Nanobody mutations against a DUF6566 domain-containing protein

The nanobody covers a strand near the target's N-terminus, the neighboring face of a helix and part of the C-terminal tail. This surface has a hydrophobic center bordered by charged side chains. The target is a DUF6566 domain-containing protein from Bacteria candidate phyla.

Target sequence: MVQRKIFPAYGGYNVAVASEQMKDGKWAAVATITHSTGTGQRIIDLPIPNQRFETEEEAERSVVKMAMEWIDRNAPSEESGDPAKVA

Starting nanobody: QVQLQESGGGLVQAGGSLRLSCAASERISNFDAVGWFRQAPGREREFLAQIHWDLDFEYYAESVKDRTTISRDNAKNTVYLEMNNLNADDTGIYFCAAHVLVDEETAKFSKYWGQGTQVTVSS

The two are predicted to dock like this:
Amino acid sequence: MVQRKIFPAYGGYNVAVASEQMKDGKWAAVATITHSTGTGQRIIDLPIPNQRFETEEEAERSVVKMAMEWIDRNAPSEESGDPAKVA
Amino acid sequence: QVQLQESGGGLVQAGGSLRLSCAASERISNFDAVGWFRQAPGREREFLAQIHWDLDFEYYAESVKDRTTISRDNAKNTVYLEMNNLNADDTGIYFCAAHVLVDEETAKFSKYWGQGTQVTVSS
Repeated sequence: MVQRKIFPAYGGYNVAVASEQMKDGKWAAVATITHSTGTGQRIIDLPIPNQRFETEEEAERSVVKMAMEWIDRNAPSEESGDPAKVA
Repeated sequence: QVQLQESGGGLVQAGGSLRLSCAASERISNFDAVGWFRQAPGREREFLAQIHWDLDFEYYAESVKDRTTISRDNAKNTVYLEMNNLNADDTGIYFCAAHVLVDEETAKFSKYWGQGTQVTVSS
């Protein structure tokens, strides 16, 4: 059975995670990054990890970490939305 | 409506440390994540760190991860940022932001910003 969760990142990015318990009881997960832009939506599929974990949470943390690292490298400083102020 | 207020800023000596607080008007356990950001004049707002409640997971921007800690105190309804070994490049306004899930099917989160607290690093 596949479990699905959505985690907020920053800069208008979100991380969608799908995780599944394998027959041996271990967990695997994959992540997809979405970013809404002014003219559309960008979807970034991350590499599917080969690593398996003892718990769902461990698998989820692993792919969320990978996603946050991607965002940090590829979308460093822009924040969409309503920043407090710069005046 | 969610309100956030940063405190703990001010003048800090180079090589010193800061410890900022983000106090919330609602229980912080109601948030999906809380992050810290900073902005120097004339620059874009920079991500520093974020904590995710469901995962019990902290992520730090690569540029500051070796000297930065994000933490929480549910009893005080507060999220903290600690940063050590400060230098002039750390001068700026520091903001916290909270994310709250609005609609799971569309993956929509509301984002709430604090007003900011000024940190100035002197030599």

Numbering runs sequentially along each chain, without an antibody scheme. At the start, binder CDR2 residues L55, F57 and Y59 lie along the helix, CDR3 covers target I6 through A9, and framework residues F37 and F47 rest against target Y10. All structures and effects on binding here come from computation, and none from experiment. Each mutant is made from, and compared with, the best design so far.

1. F57E+E104V+A107T+K111Y is expected to be a far weaker binder than the start. No reliable complex emerges. Binder F57 had covered target R61, V64 and K65, so placing a charge against the valine is a plausible cause, though the mutations cannot be separated.

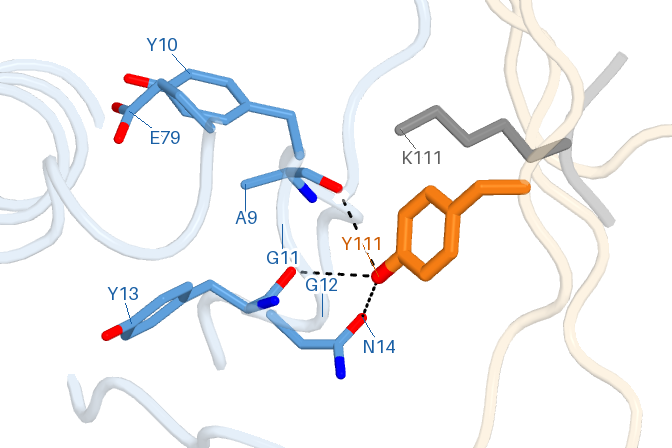
K111Y near target G11, with the old side chain gray, the new one orange and target residues blue. Dashes in these pictures mark polar contacts in a single prediction; the text counts only contacts that most of the models share.

2. F31L+H52F+E104A+A107E outperforms the start in silico and is carried forward. In CDR2, F52 trades histidine's hydrogen bond to the target P8 backbone for hydrophobic contact with target F7, V64 and M68. In CDR3, E107 gains a salt bridge to target R4 but loses a backbone bond to target N14. Binder L31 and A104 make no lasting contact, while R45 and K111 engage target E78. Several of these changes may contribute.

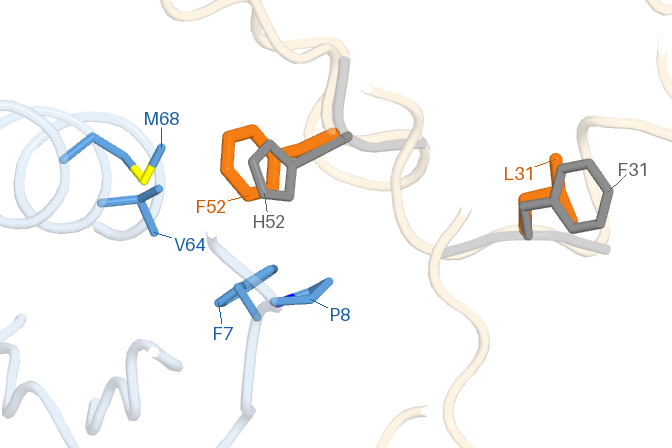
H52F and F31L, with target F7, P8, V64 and M68.

3. Q50F+F52L+Y59N+Y112F is computed to be highly unfavorable. The model cannot place it with confidence. Phenylalanine cannot reproduce binder Q50's hydrogen bond to the target P8 backbone, and asparagine is probably too short to replace Y59 across target M68, E69 and D72.

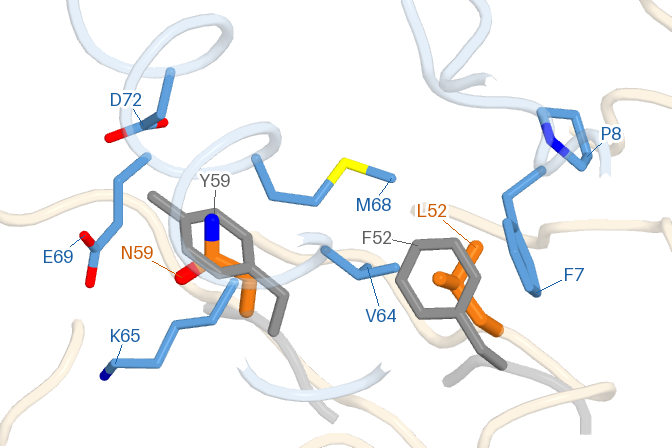
F52L and Y59N, with target F7, M68 and D72.

4. D32S+F52L+E107D performs about the same in silico and is not kept. Binder S32 still touches target P8, L52 contacts target F7, P8 and M68, and D107 preserves the salt bridge. Binder Y59 swaps its hydrogen bond with target D72 for one to the M68 backbone, suggesting that this bond is replaceable.

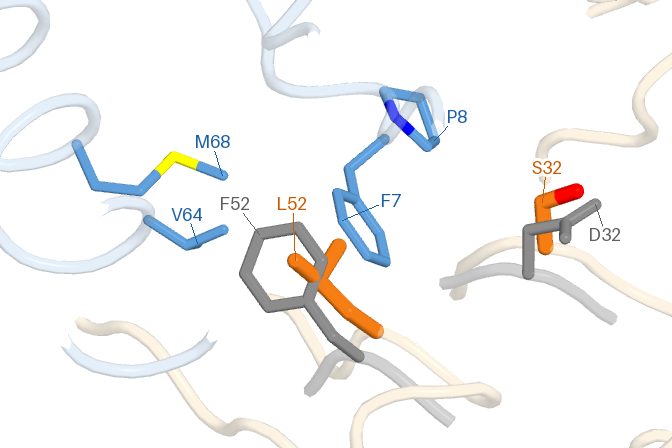
F52L and D32S, with target F7, P8 and M68.

5. L55M+F109P+Y112I underperforms badly in silico. There is no dependable structure to inspect. Binder L55 had lain between strand and helix, and F109 against target I6, F7, P8 and N14. Proline removes that aromatic ring and may also distort CDR3.

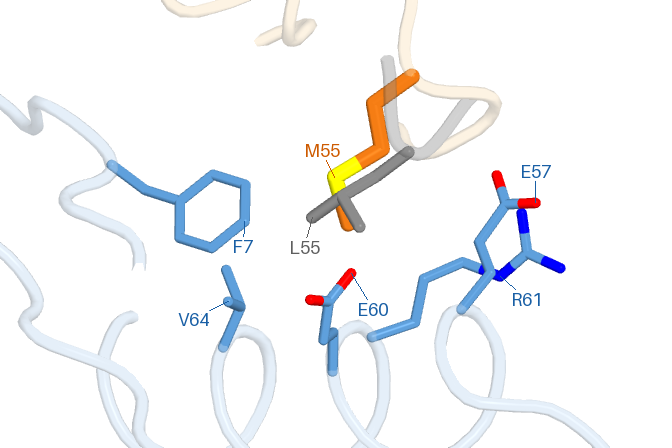
L55M, with target F7, E60, R61 and V64.

6. H99Y is expected to make a stronger binder and is kept. This CDR3 histidine touched target P8 and hydrogen-bonded to the A9 backbone, whereas tyrosine lies against both residues. The larger ring probably covers these nonpolar side chains better. The gain comes even though binder R45 and K111 lose their bonds to target E78.

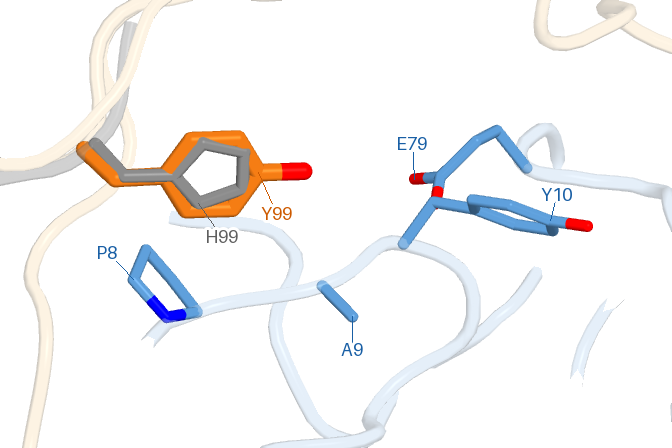
H99Y, with target P8, A9 and Y10.

7. D54E+F57L+T106A leaves predicted binding about level and is set aside. Binder E54 gains a salt bridge to target K5, while L57 keeps target R61 and V64 but no longer reaches K65. Gain and loss may cancel. Binder position 106 stays off the interface.

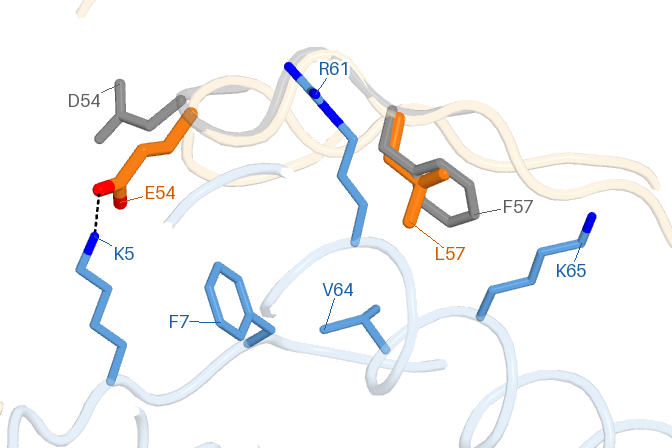
F57L and D54E, with target K5, R61, V64 and K65.

8. W53I+D54E+T106A is computed to be favorable and becomes the best design so far. None of these positions steadily touches the target before or after, so direct contacts do not explain the result. Binder R45 and K111 regain their bonds to target E78, perhaps through an indirect adjustment of the loops.

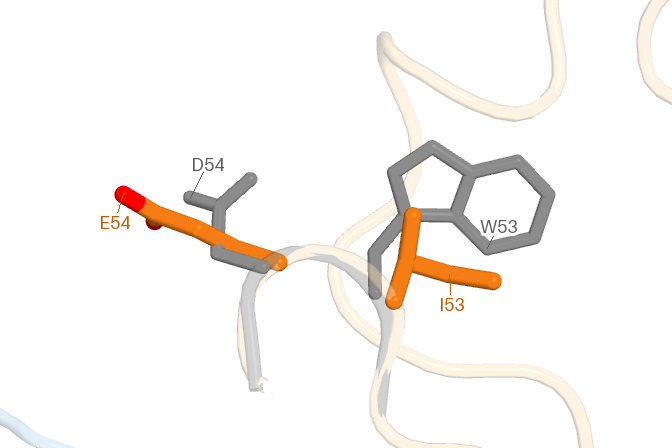
D54E and W53I, with no target residue close enough to draw.

9. Q50I+Y59K+Y99W+E107T is expected to be a much weaker binder. Its placement is uncertain. The mutations remove side chains that bonded to target P8, D72 and R4, and enlarge the ring beside target A9, so no single cause can be assigned.

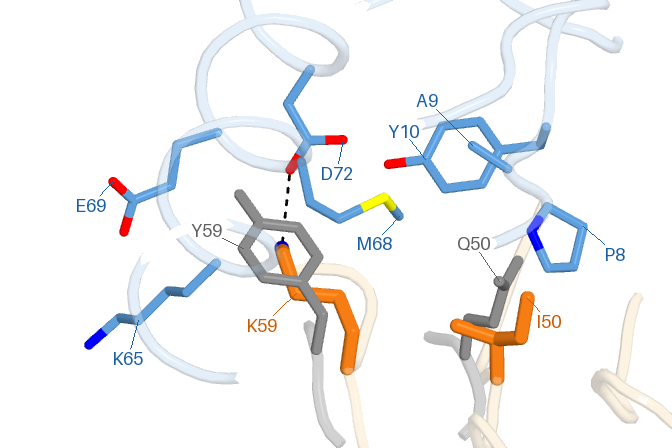
Y59K and Q50I, with target P8, M68 and D72.

10. Y59L alone underperforms by a wide margin in silico. Tyrosine spanned target M68, E69 and D72 and hydrogen-bonded to D72, but leucine reaches only K65 and M68. Hydrophobicity alone seems insufficient on this part of the helix, where a long ring with a polar tip can cover the methionine and also meet the acidic edge.

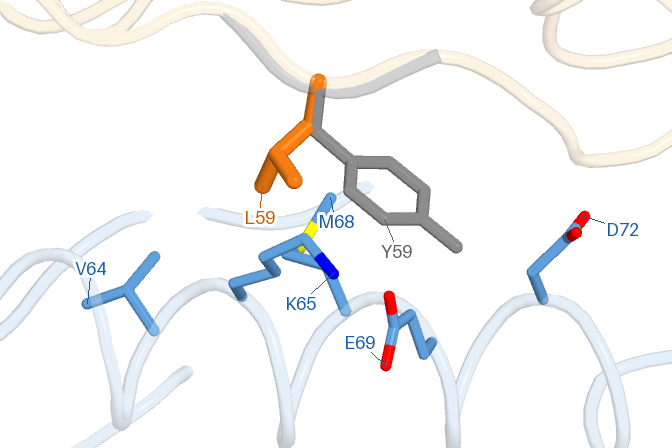
Y59L, with target K65, M68, E69 and D72.

11. E107A is computed to be roughly neutral, and glutamate stays. Alanine gives up the salt bridge to target R4 while keeping contact with target I6 and the backbone bond to N14, which the design has by now regained. The salt bridge apparently adds little.

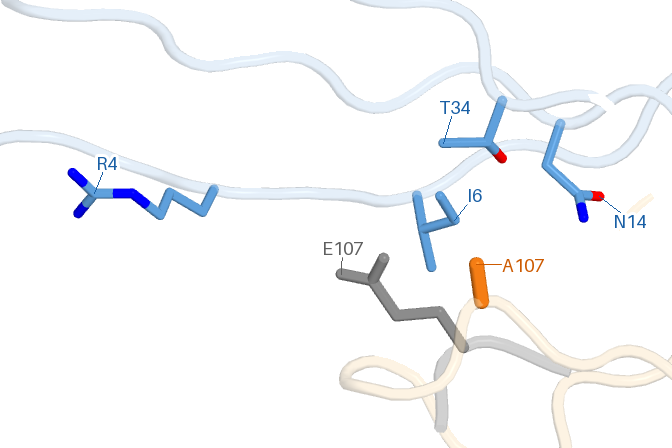
E107A, with target R4, I6 and N14.

12. L55I makes no clear difference in silico and is not adopted. Isoleucine loses target E57 but retains F7, E60, R61 and V64, along with the backbone bond to R61. Either aliphatic shape seems to fit.

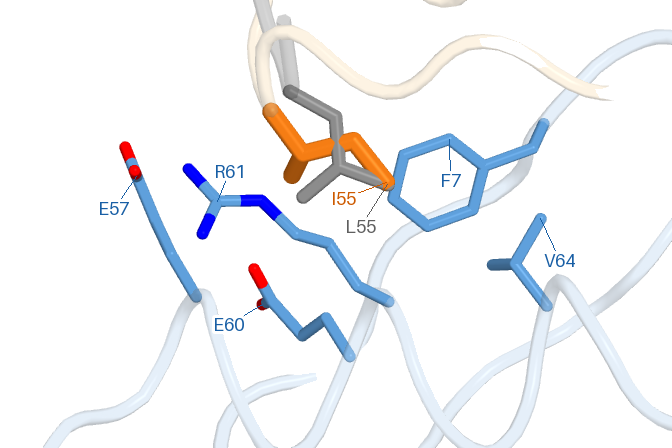
L55I, with target F7, E57, R61 and V64.

13. F52L+Y59E+F109T is computed to be strongly unfavorable. Binder L52 loses target V64, T109 keeps only target P8, and E59 puts a negative charge near target D72. Since L52 was tolerated in mutant 4 and replacing Y59 was costly in mutant 10, Y59E is a likely contributor.

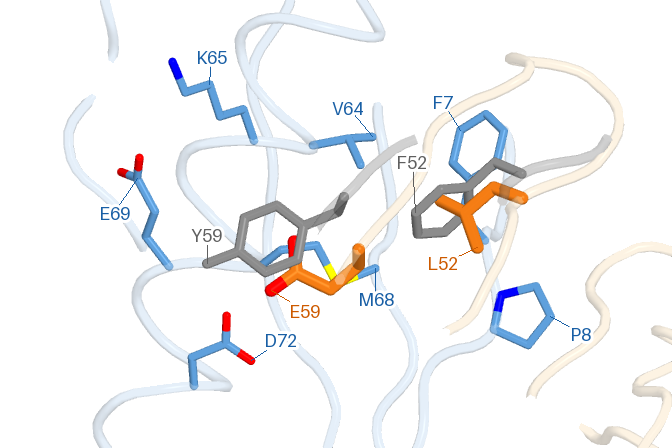
F52L and Y59E, with target V64, M68 and D72.

14. With F109V, predicted binding is about unchanged, so phenylalanine stays. Valine keeps target P8 but loses I6, F7 and N14. The nanobody shifts, bringing its Q50 and Y99 into contact with target Y10, which may compensate.

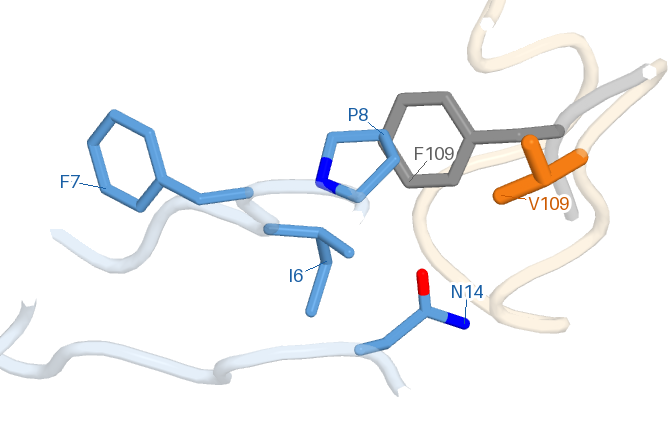
F109V, with target I6, F7, P8 and N14.

15. E107D roughly ties the best design so far in silico and is not kept. The shorter acid preserves the contacts with target R4, I6 and N14, consistent with a permissive position.

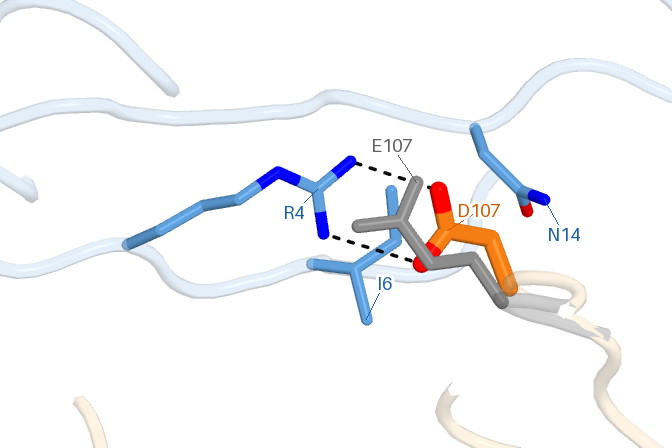
E107D, with target R4, I6 and N14.

16. F52H is expected to give a weaker binder. Histidine recovers its hydrogen bond to the target P8 backbone and still touches F7 and M68, but loses V64. This reversion isolates one part of mutant 2 and suggests that filling the hydrophobic patch is worth more than the polar bond.

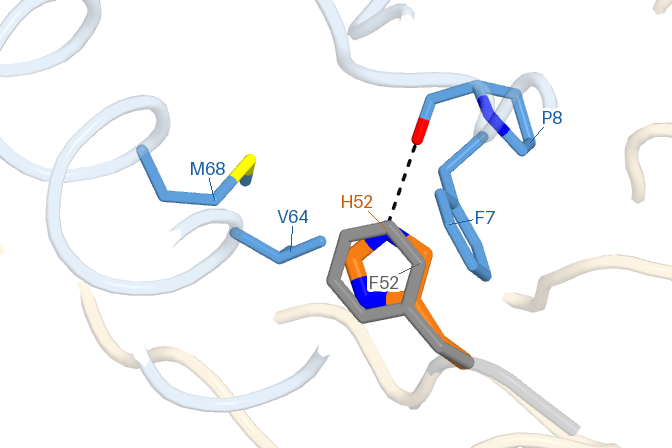
F52H, with target F7, P8, V64 and M68.

17. F52V+L55P+E107D underperforms severely in silico. Binder V52 touches only target F7, P55 only target E57, and Y59 loses target D72. E107D was neutral alone, so the CDR2 pair is probably responsible, through reduced hydrophobic cover and proline's constrained backbone.

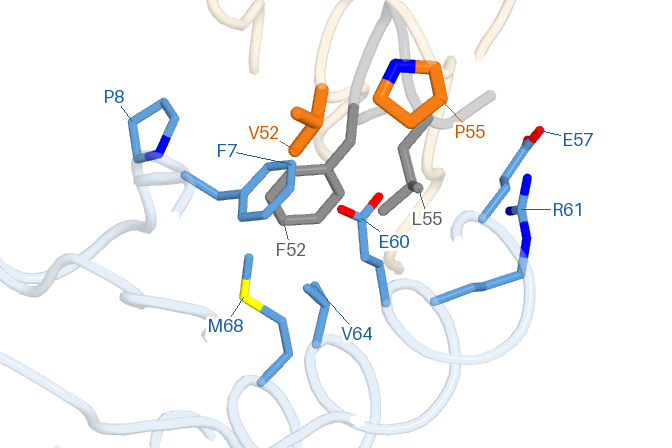
L55P and F52V, with target F7, E57, R61 and V64.

18. Y99S has little computed effect, and tyrosine is retained. Serine touches target P8 but not A9. Ring size therefore cannot be the whole explanation for mutant 6. Removing histidine may matter, though the contacts do not settle this.

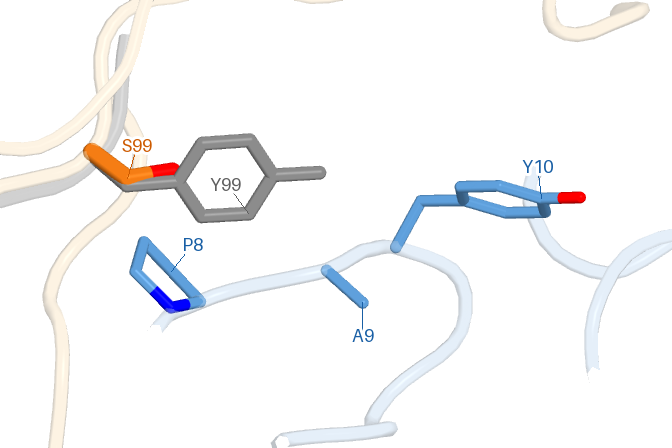
Y99S, with target P8, A9 and Y10.

19. D32E+Y59I+E107D is expected to be a far weaker binder. Binder E32 still touches target P8, while D107 loses its bonds to target R4 and N14. Like leucine earlier, I59 reaches only target K65 and M68, which makes the missing tyrosine the likeliest cause.

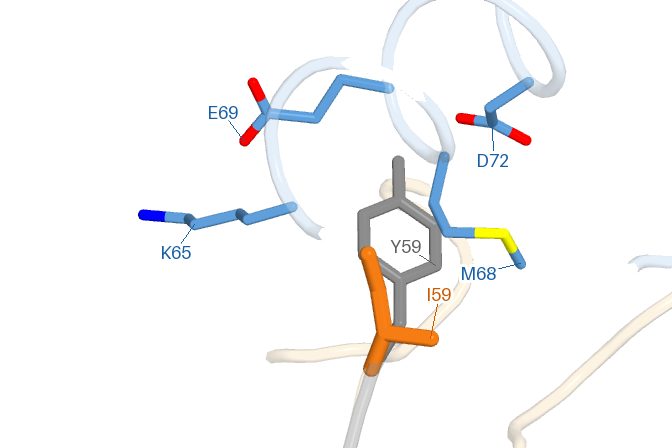
Y59I, with target K65, M68, E69 and D72.

The best design overall is mutant 8, which carries F31L+H52F+W53I+D54E+H99Y+E104A+T106A+A107E and is expected to be a much stronger binder than the start.

Final sequence: QVQLQESGGGLVQAGGSLRLSCAASERISNLDAVGWFRQAPGREREFLAQIFIELDFEYYAESVKDRTTISRDNAKNTVYLEMNNLNADDTGIYFCAAYVLVDAEAEKFSKYWGQGTQVTVSS

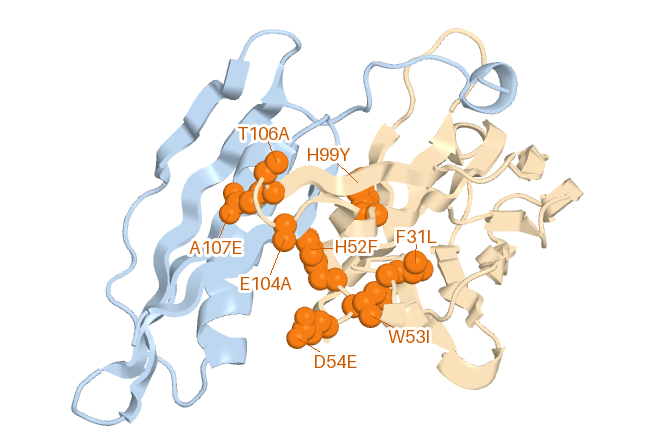
The final complex, with the target pale blue, the binder pale orange and side chains that differ from the start as orange spheres.

The predictions favor a binder whose CDR2 covers the hydrophobic patch of target F7, V64 and M68. The clearest preferences are tyrosine at binder position 59, extending to target D72, and phenylalanine over histidine at 52. Leucine or isoleucine suits 55, and a hydrophobic side chain appears to suit 57. Every well-performing design also retains binder Q50 beside the strand backbone, although it is never changed alone.

CDR3 is more forgiving in the models: binder position 99 accepts tyrosine or serine, 107 either acid or alanine, and 109 phenylalanine or valine. The predictions disfavor aliphatic replacements for Y59 and, on the less certain evidence of combined mutations, acids at 57 or 59, valine at 52 and proline at 55 or 109.